Side-chain requirements of a nanobody against a tRNA methyltransferase

An arginine on one of the target's helices marks the binding site, offering both a positive charge and a long stem to pack against. The target is the tRNA (adenine(22)-N(1))-methyltransferase of Clostridiaceae, and the binder is a nanobody of 119 residues. All structures and binding effects described here come from computation, not experiment.

Target sequence: MILSERLKHIVSMIPNCKCIADIGTDHGYIPIYAVLNGISERAIATDINKGPIDAAIKNFKKYRVIDKIEARIGDGLKPLKIGEADVSVIAGMGGNLIGNILNENIELARSFKCILLQPMQYPEVLRKYLVENNFSIIDEDIVKDENKYYHILKVSNNRMQPFEKEVYYYTGKILIEKKHPLIEEYISDKINVLEEILSSIPTENPRHYEVEKLLNEFKEVKECL

Starting nanobody: QVQLVESGGGLVQAGGSLRLSCTASGRTFNFLSMAWFRQAPGKEREFLATVAMPDGKEYYMDSVKGRFTISRDKGKNTVYLQMDSLKPEDTAVYYCTADISFFTGYLYWGQGTQVTVSS

Modelled complex:
Amino acid sequence: MILSERLKHIVSMIPNCKCIADIGTDHGYIPIYAVLNGISERAIATDINKGPIDAAIKNFKKYRVIDKIEARIGDGLKPLKIGEADVSVIAGMGGNLIGNILNENIELARSFKCILLQPMQYPEVLRKYLVENNFSIIDEDIVKDENKYYHILKVSNNRMQPFEKEVYYYTGKILIEKKHPLIEEYISDKINVLEEILSSIPTENPRHYEVEKLLNEFKEVKECL
Amino acid sequence: QVQLVESGGGLVQAGGSLRLSCTASGRTFNFLSMAWFRQAPGKEREFLATVAMPDGKEYYMDSVKGRFTISRDKGKNTVYLQMDSLKPEDTAVYYCTADISFFTGYLYWGQGTQVTVSS
């Protein structure tokens, strides 16, 4: 079984546990990897659609883990009950959708030992949701796969303070503190994007000032790397 | 897919009032802000007002300050524009827009609602 770079980085952050829940499973690869490598004893794989679930079940049989991994059809966290899983993975979705999934079943979301989150886009929307809703971001990674950057967040049910600078919602404060090998490249890419956005906003629109302020914060962070 | 739908436009006499609303539908984001623009025939699109969705902070262009009031219903992803003391020069198509981060700019736009102010 060959994992993409994105999936490899996600599974590397999963702590040892008794049961992992893979929300919106990608062919069941994450739960299969976790069980085969002794990271988790059992797993639950969910997806809203039957097709992905059928594909995952076929893979569970192929890799001889069907007795350890249960497949369920359902939206977000709804197919789960509190106490069934220790760790949840929610990956391959937009940051806004991940935030909604957590919010719609907040008691269950808080019951996990930790949650691994991988937004396909808009990681800043997800970070804002987490901080505002009493989740703590306890570790982060960033991976480049097919010329796109993907943030991975390890989250616990603990409070954290809001970031002192808006830019940290966009970059990840842990990625800055670690001096992650990809963070300077990521920041430079975002500076270029923000400069293009700024040039398209009329000066009299107060949003011009707001974008300019964020751009300056990005440049300040880059200077300190 | 996110859709913004404006309503409340129509024909009104000078000095009158209209209340526009705009509701987001679909699997919605927590929007950073929502805003109103307008476009009169032959003119460029004009920003009017914005409201930050988390804390409700409002901002107005001078051309409408004191006459227009923007407000939001955070729970319904809805923004309103109360337009008082309407003038014929307020005649335009009024557009609602929203963003989810500074990287997107105003990403989502409604199709617009016509406001016509007769003398």

Residues are numbered sequentially along each chain, without an antibody numbering scheme. Every variant is made from, and compared with, the best design so far, called the baseline.

The mutation D99L replaces a CDR3 aspartate that forms a salt bridge with the target's Arg207. It is predicted to disfavor binding, and the baseline stands. No reliable pose emerges, plausibly because leucine leaves the arginine without its countercharge.

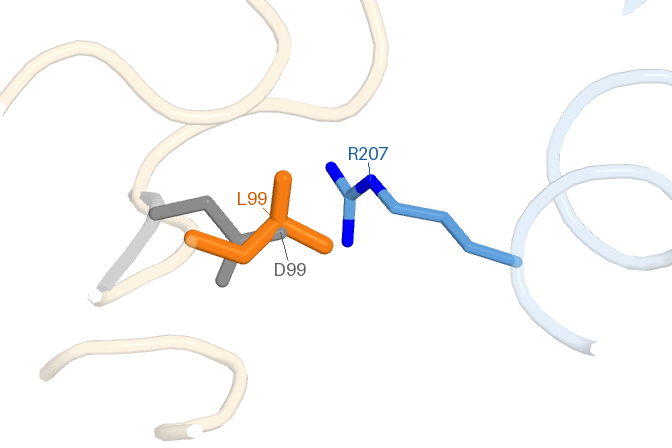
D99L laid onto the earlier pose near Arg207, with the old side chain gray, the new one orange and target residues blue. Throughout, dashed lines are the polar contacts of just the one model drawn; the text follows the consensus of the predictions, so the two can differ.

F103L+Y106D alters two CDR3 residues: Phe103, which lies against the target's Tyr170, Lys190, Val193 and Leu194, and Tyr106, which has no lasting target contact. The modelled grip loosens, and the pair is dropped. The pose is uncertain, and this variant alone cannot show which mutation is responsible.

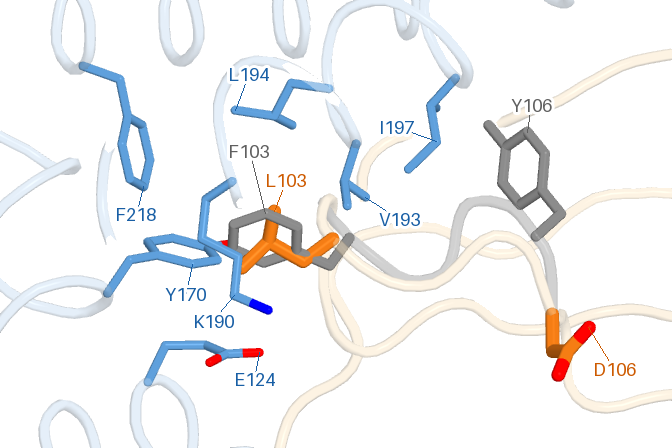
F103L+Y106D, with target residues including Tyr170, Lys190, Val193 and Leu194.

Y106D next replaces that same tyrosine on its own. The predicted bond with the target is far weaker than in the baseline, and no dependable pose is found. Contacts do not explain this loss; the ring may support the shape of CDR3, or a negative charge may be unwelcome here.

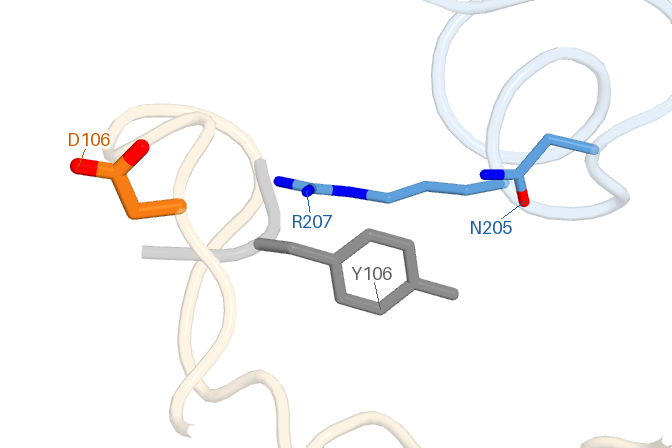
Y106D, with the target's Asn205 and Arg207.

S101R+F102Y changes the middle of CDR3. Ser101 hydrogen-bonds to the target's Glu124, while Phe102 makes a backbone hydrogen bond to Tyr170 and rests on Arg207, Glu210, Val211 and Leu214. The expected effect on affinity is strongly detrimental. The complex cannot be modelled with confidence, and either the bulky arginine or the added hydroxyl could be responsible.

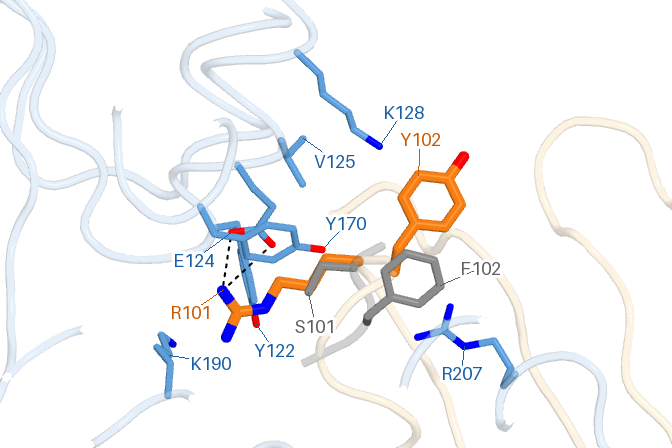
S101R+F102Y, with target residues including Glu124, Tyr170 and Arg207.

S101K alone exchanges the serine bonded to the target's Glu124 for lysine. It is computed to disfavor binding greatly, leaving no settled pose. Although lysine complements glutamate in charge, the position probably lacks room for a long side chain.

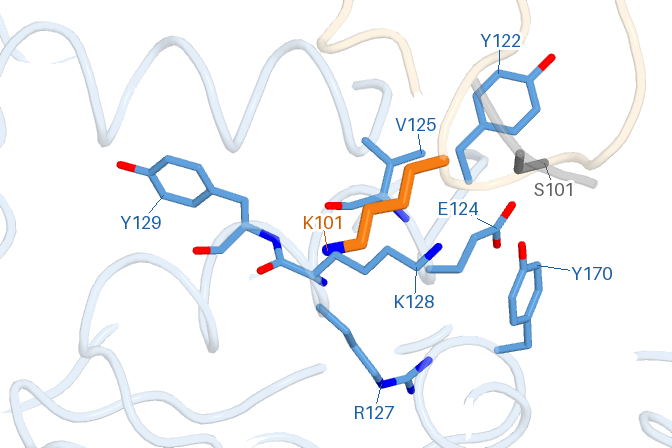
S101K laid onto the earlier pose, with target residues including Glu124, Arg127 and Lys128.

G105A+Y106E replaces a CDR3 glycine that only grazes the target's Arg207, together with Tyr106, which lacks a stable contact. The predicted grip loosens sharply, and the pose becomes uncertain. An acid at position 106 again accompanies a loss, although restricting the glycine's backbone freedom may also contribute.

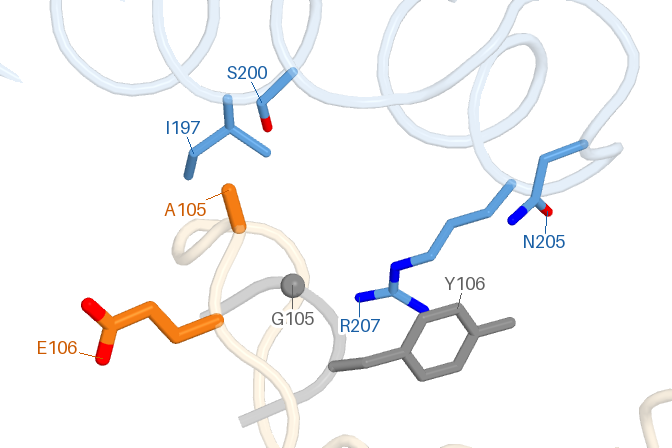
G105A+Y106E laid onto the earlier pose, with the target's Ile197, Ser200, Asn205 and Arg207.

S33E lengthens a CDR1 serine that just brushes the target's Arg207. The modelled bond is stronger than in the baseline, and this variant becomes the new baseline. Glu33 packs against Arg207 and forms a salt bridge with it, apparently because glutamate has both the reach and the charge that serine lacks.

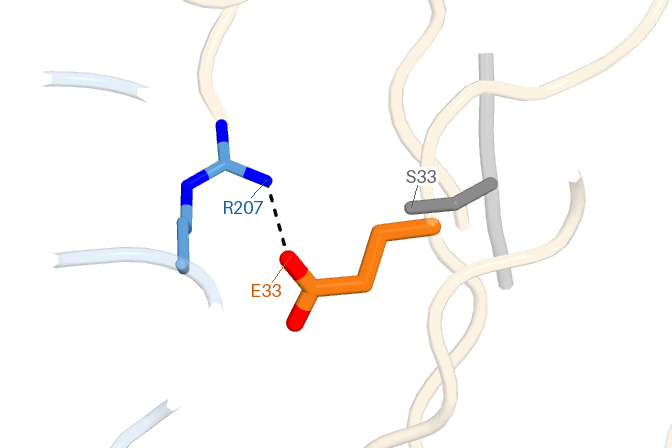
S33E, with the target's Arg207.

S101D puts an acid in place of the serine that hydrogen-bonds to the target's Glu124. Its predicted effect on affinity is severely detrimental, with no trustworthy pose. Aspartate would face a like charge and could not donate the serine's hydrogen bond. Since lysine also fares poorly, a small, neutral donor seems to suit this position.

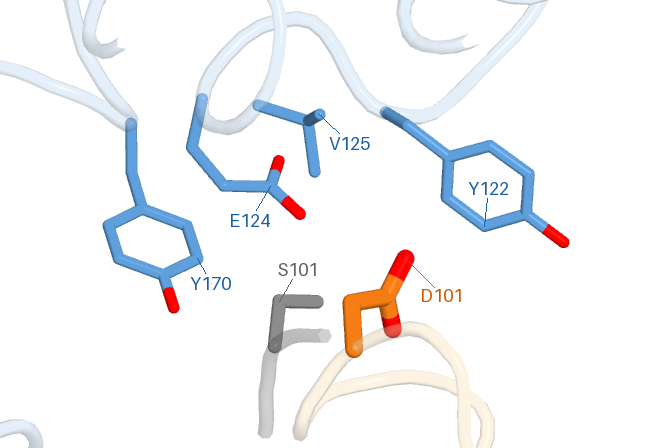
S101D, with the target's Tyr122, Glu124, Val125 and Tyr170.

Y59F+F103R removes the hydroxyl from Tyr59 of CDR2, which lies along the target's Glu204, Asn205 and Pro206, and replaces Phe103 against Tyr170, Lys190, Val193 and Leu194. The pair is predicted to disfavor binding heavily. No clear pose results. Arginine on a largely nonpolar patch beside a lysine is the likelier cause, but neither mutation is tested alone.

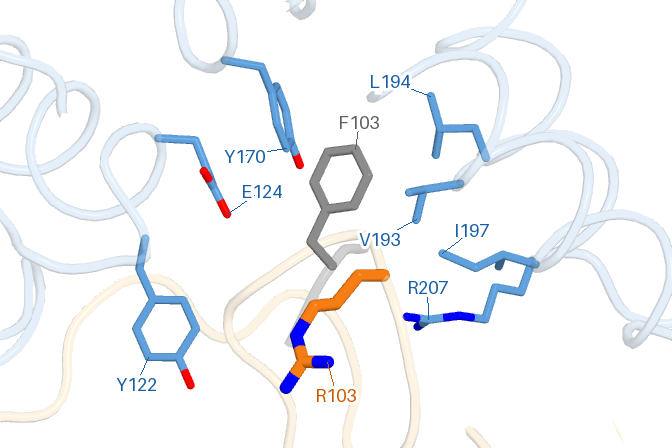
F103R laid onto the earlier pose, with target residues including Tyr170, Val193 and Leu194.

F102D replaces the ring that rests on the target's Arg207, Glu210, Val211 and Leu214. The computed grip loosens greatly, and the binder has no well-defined placement. Despite the nearby arginine, aspartate presumably gives up too much nonpolar packing and brings its charge close to Glu210.

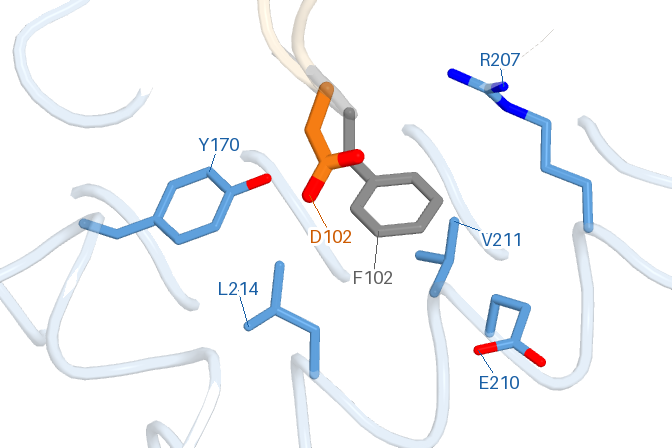
F102D laid onto the earlier pose, with the target's Tyr170, Arg207, Glu210, Val211 and Leu214.

S101I+F102Y again alters the serine at the target's Glu124 and the neighboring ring that covers Val211 and Leu214. The predicted bond is much weaker than in the baseline, and the pose is unresolved. Isoleucine cannot supply the serine's hydrogen bond, which may suffice as an explanation; the tyrosine's share is unknown.

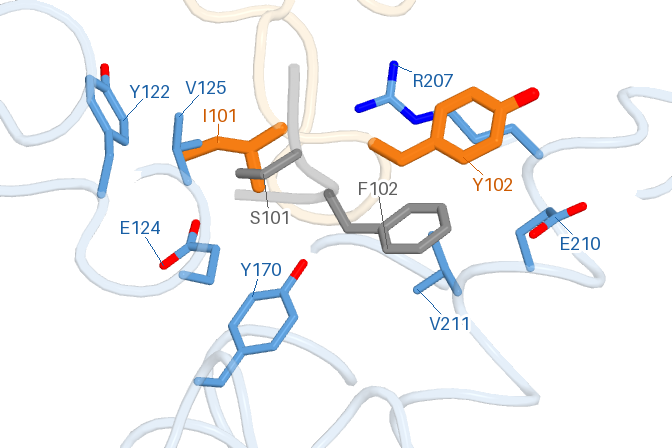
S101I+F102Y, with target residues including Glu124, Tyr170 and Val211.

F29L+F103L trims two rings: Phe29 of CDR1, against the target's Asn96, Val125 and Tyr129, and Phe103, against Tyr170, Lys190, Val193 and Leu194. The expected effect on affinity is beneficial, and both mutations enter the baseline. Leu29 keeps Asn96 and Tyr129 but exchanges Val125 for Gly99, Leu103 retains all the ring's partners, and the binder's Phe102 gains packing on Tyr170. Smaller nonpolar side chains may let the loops settle more closely, though neither mutation can be credited separately. Leu103 is evidently tolerated here, which points to Y106D as the cause of the earlier F103L+Y106D loss.

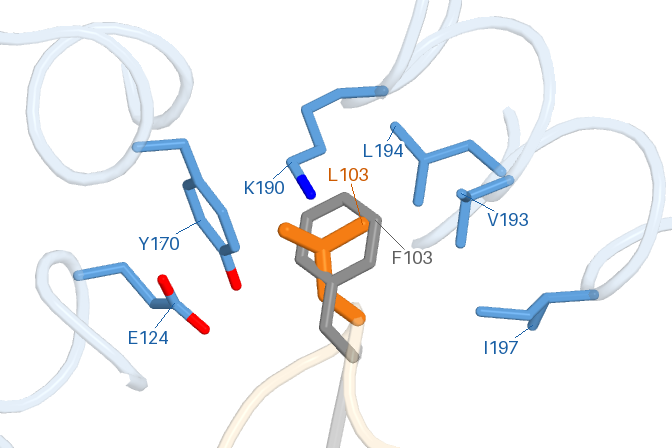
F103L, with target residues including Tyr170, Lys190, Val193 and Leu194.

F102L trims the ring that now touches the target's Tyr170, Arg207, Glu210, Val211 and Leu214. Its predicted influence on binding is about neutral, so the baseline keeps phenylalanine. Leu102 preserves the backbone hydrogen bond and all the packing except that on Tyr170. Nonpolar bulk therefore seems to matter more here than aromaticity.

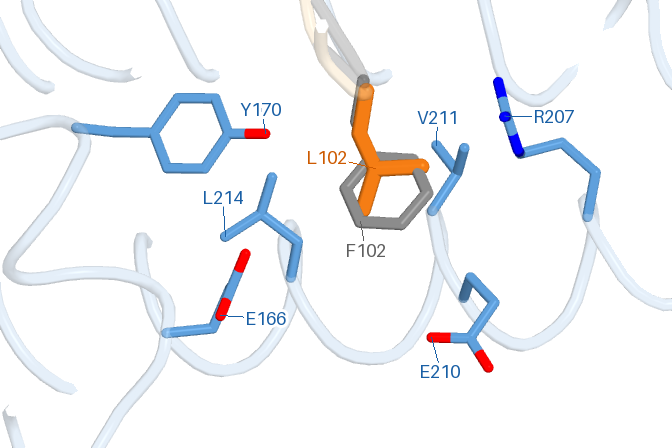
F102L, with target residues including Tyr170, Arg207, Val211 and Leu214.

N30G removes a CDR1 side chain that has no persistent target contact. The modelled grip tightens, and the mutation is carried forward. Gly30 makes no steady contact either, but the binder's Lys57 in CDR2 now packs on the target's Pro206. The benefit is probably indirect, perhaps arising from a backbone conformation that glycine adopts more easily.

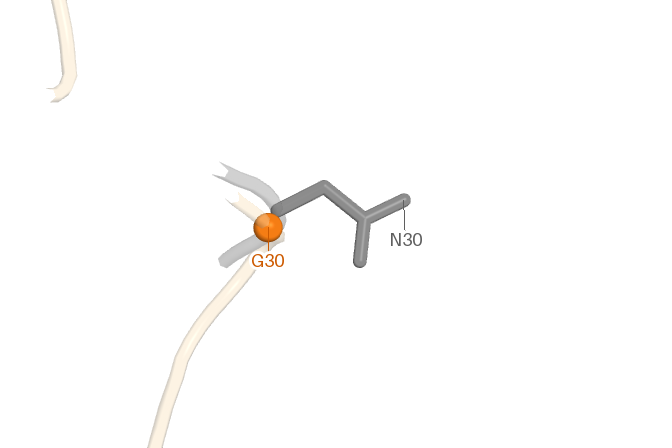
N30G, with no target residue near enough to be drawn.

L103F+Y108L restores the ring where Leu103 meets the target's Tyr170, Lys190, Val193 and Leu194, and replaces Tyr108 of CDR3, which hydrogen-bonds to the target's Asn96. The predicted bond with the target is far weaker than in the baseline, and no reliable pose remains. Because earlier baselines accommodate Phe103, losing Tyr108 is the more likely cause, though it is not isolated.

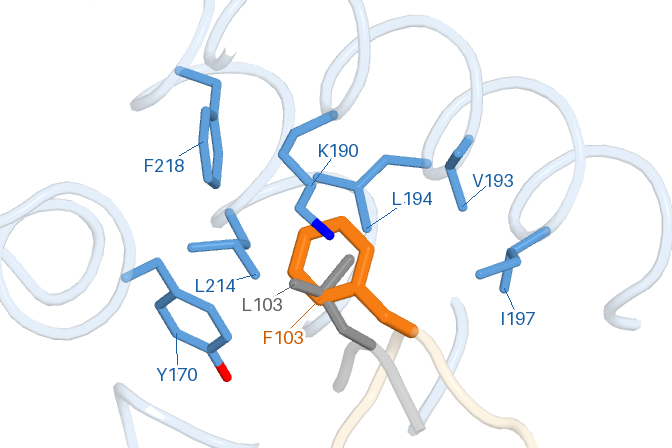
L103F, with target residues including Tyr170, Val193, Leu194 and Phe218.

A52M enlarges a CDR2 residue that makes no regular contact with the target. The computed effect on affinity is detrimental, and alanine stays. Met52 gains no contact, while the binder's Lys57 loses the target's Pro206 and Phe102 loses its packing on Tyr170. The extra bulk may displace neighboring loops.

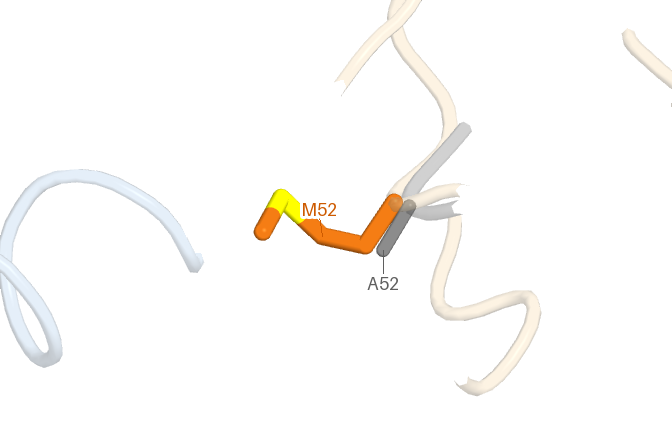
A52M, with no target residue close enough to be shown.

A52M+I100L combines that same mutation with a change to Ile100 of CDR3, which sits on the target's Tyr122 and Val125. The pair is predicted to disfavor binding strongly and is not retained. Met52 again finds no partner, and Leu100 only skims Tyr122. The binder's Arg27, Lys57 and Leu103 also lose their packing on the target's Asn100, Pro206 and Val193, respectively. The loss exceeds that of A52M alone, suggesting that isoleucine's branching fits better here, at least alongside Met52.

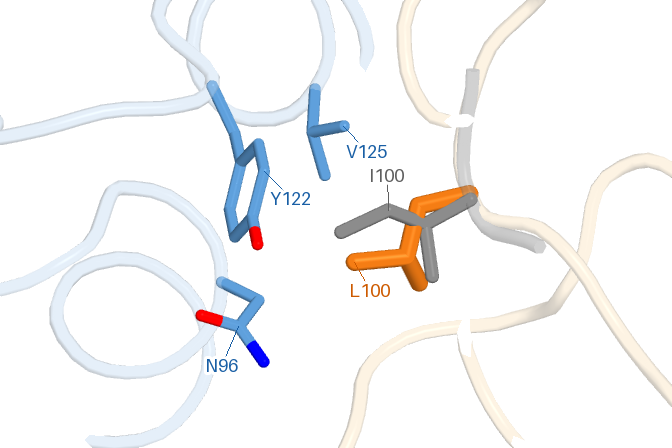
I100L, with the target's Asn96, Tyr122 and Val125.

The best design overall carries F29L+N30G+S33E+F103L. Its interface is modelled with confidence, and its predicted binding is far better than that of the starting nanobody.

Final sequence: QVQLVESGGGLVQAGGSLRLSCTASGRTLGFLEMAWFRQAPGKEREFLATVAMPDGKEYYMDSVKGRFTISRDKGKNTVYLQMDSLKPEDTAVYYCTADISFLTGYLYWGQGTQVTVSS

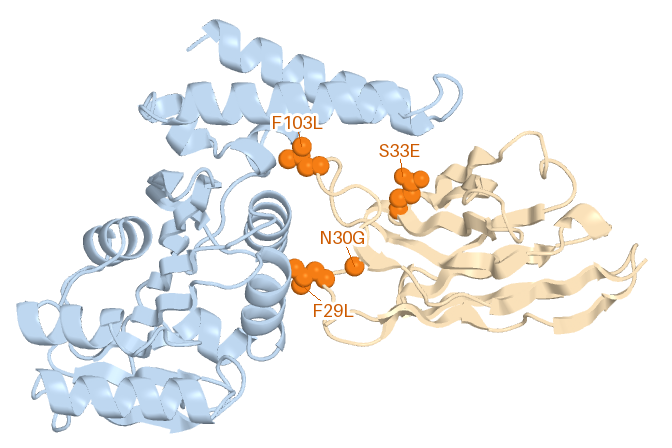
The final complex, with the target pale blue, the binder pale orange and side chains that differ from the start as orange spheres.

The predictions favor a binder that meets the target's Arg207 with two acids, Asp99 and Glu33, and covers the adjoining helices with nonpolar side chains. Phenylalanine or leucine at position 102 suits the target's Val211 and Leu214, and leucine at 103 suits Tyr170, Val193 and Leu194. The small hydroxyl of Ser101 is preferred opposite the target's Glu124, and Ile100 against Tyr122 and Val125. Around this core, the best design places Leu29 and Tyr108 at the target's Asn96, Lys57 and Tyr59 at Pro206, and the untested Arg27 in salt bridges with Asp75 and Glu104. Away from direct contact, the models favor glycine at 30, alanine at 52 and tyrosine at 106. They argue against removing the charge at 99, adding charge or bulk at 101, putting charges at 102 or probably 103, enlarging residue 52, and placing an acid at 106.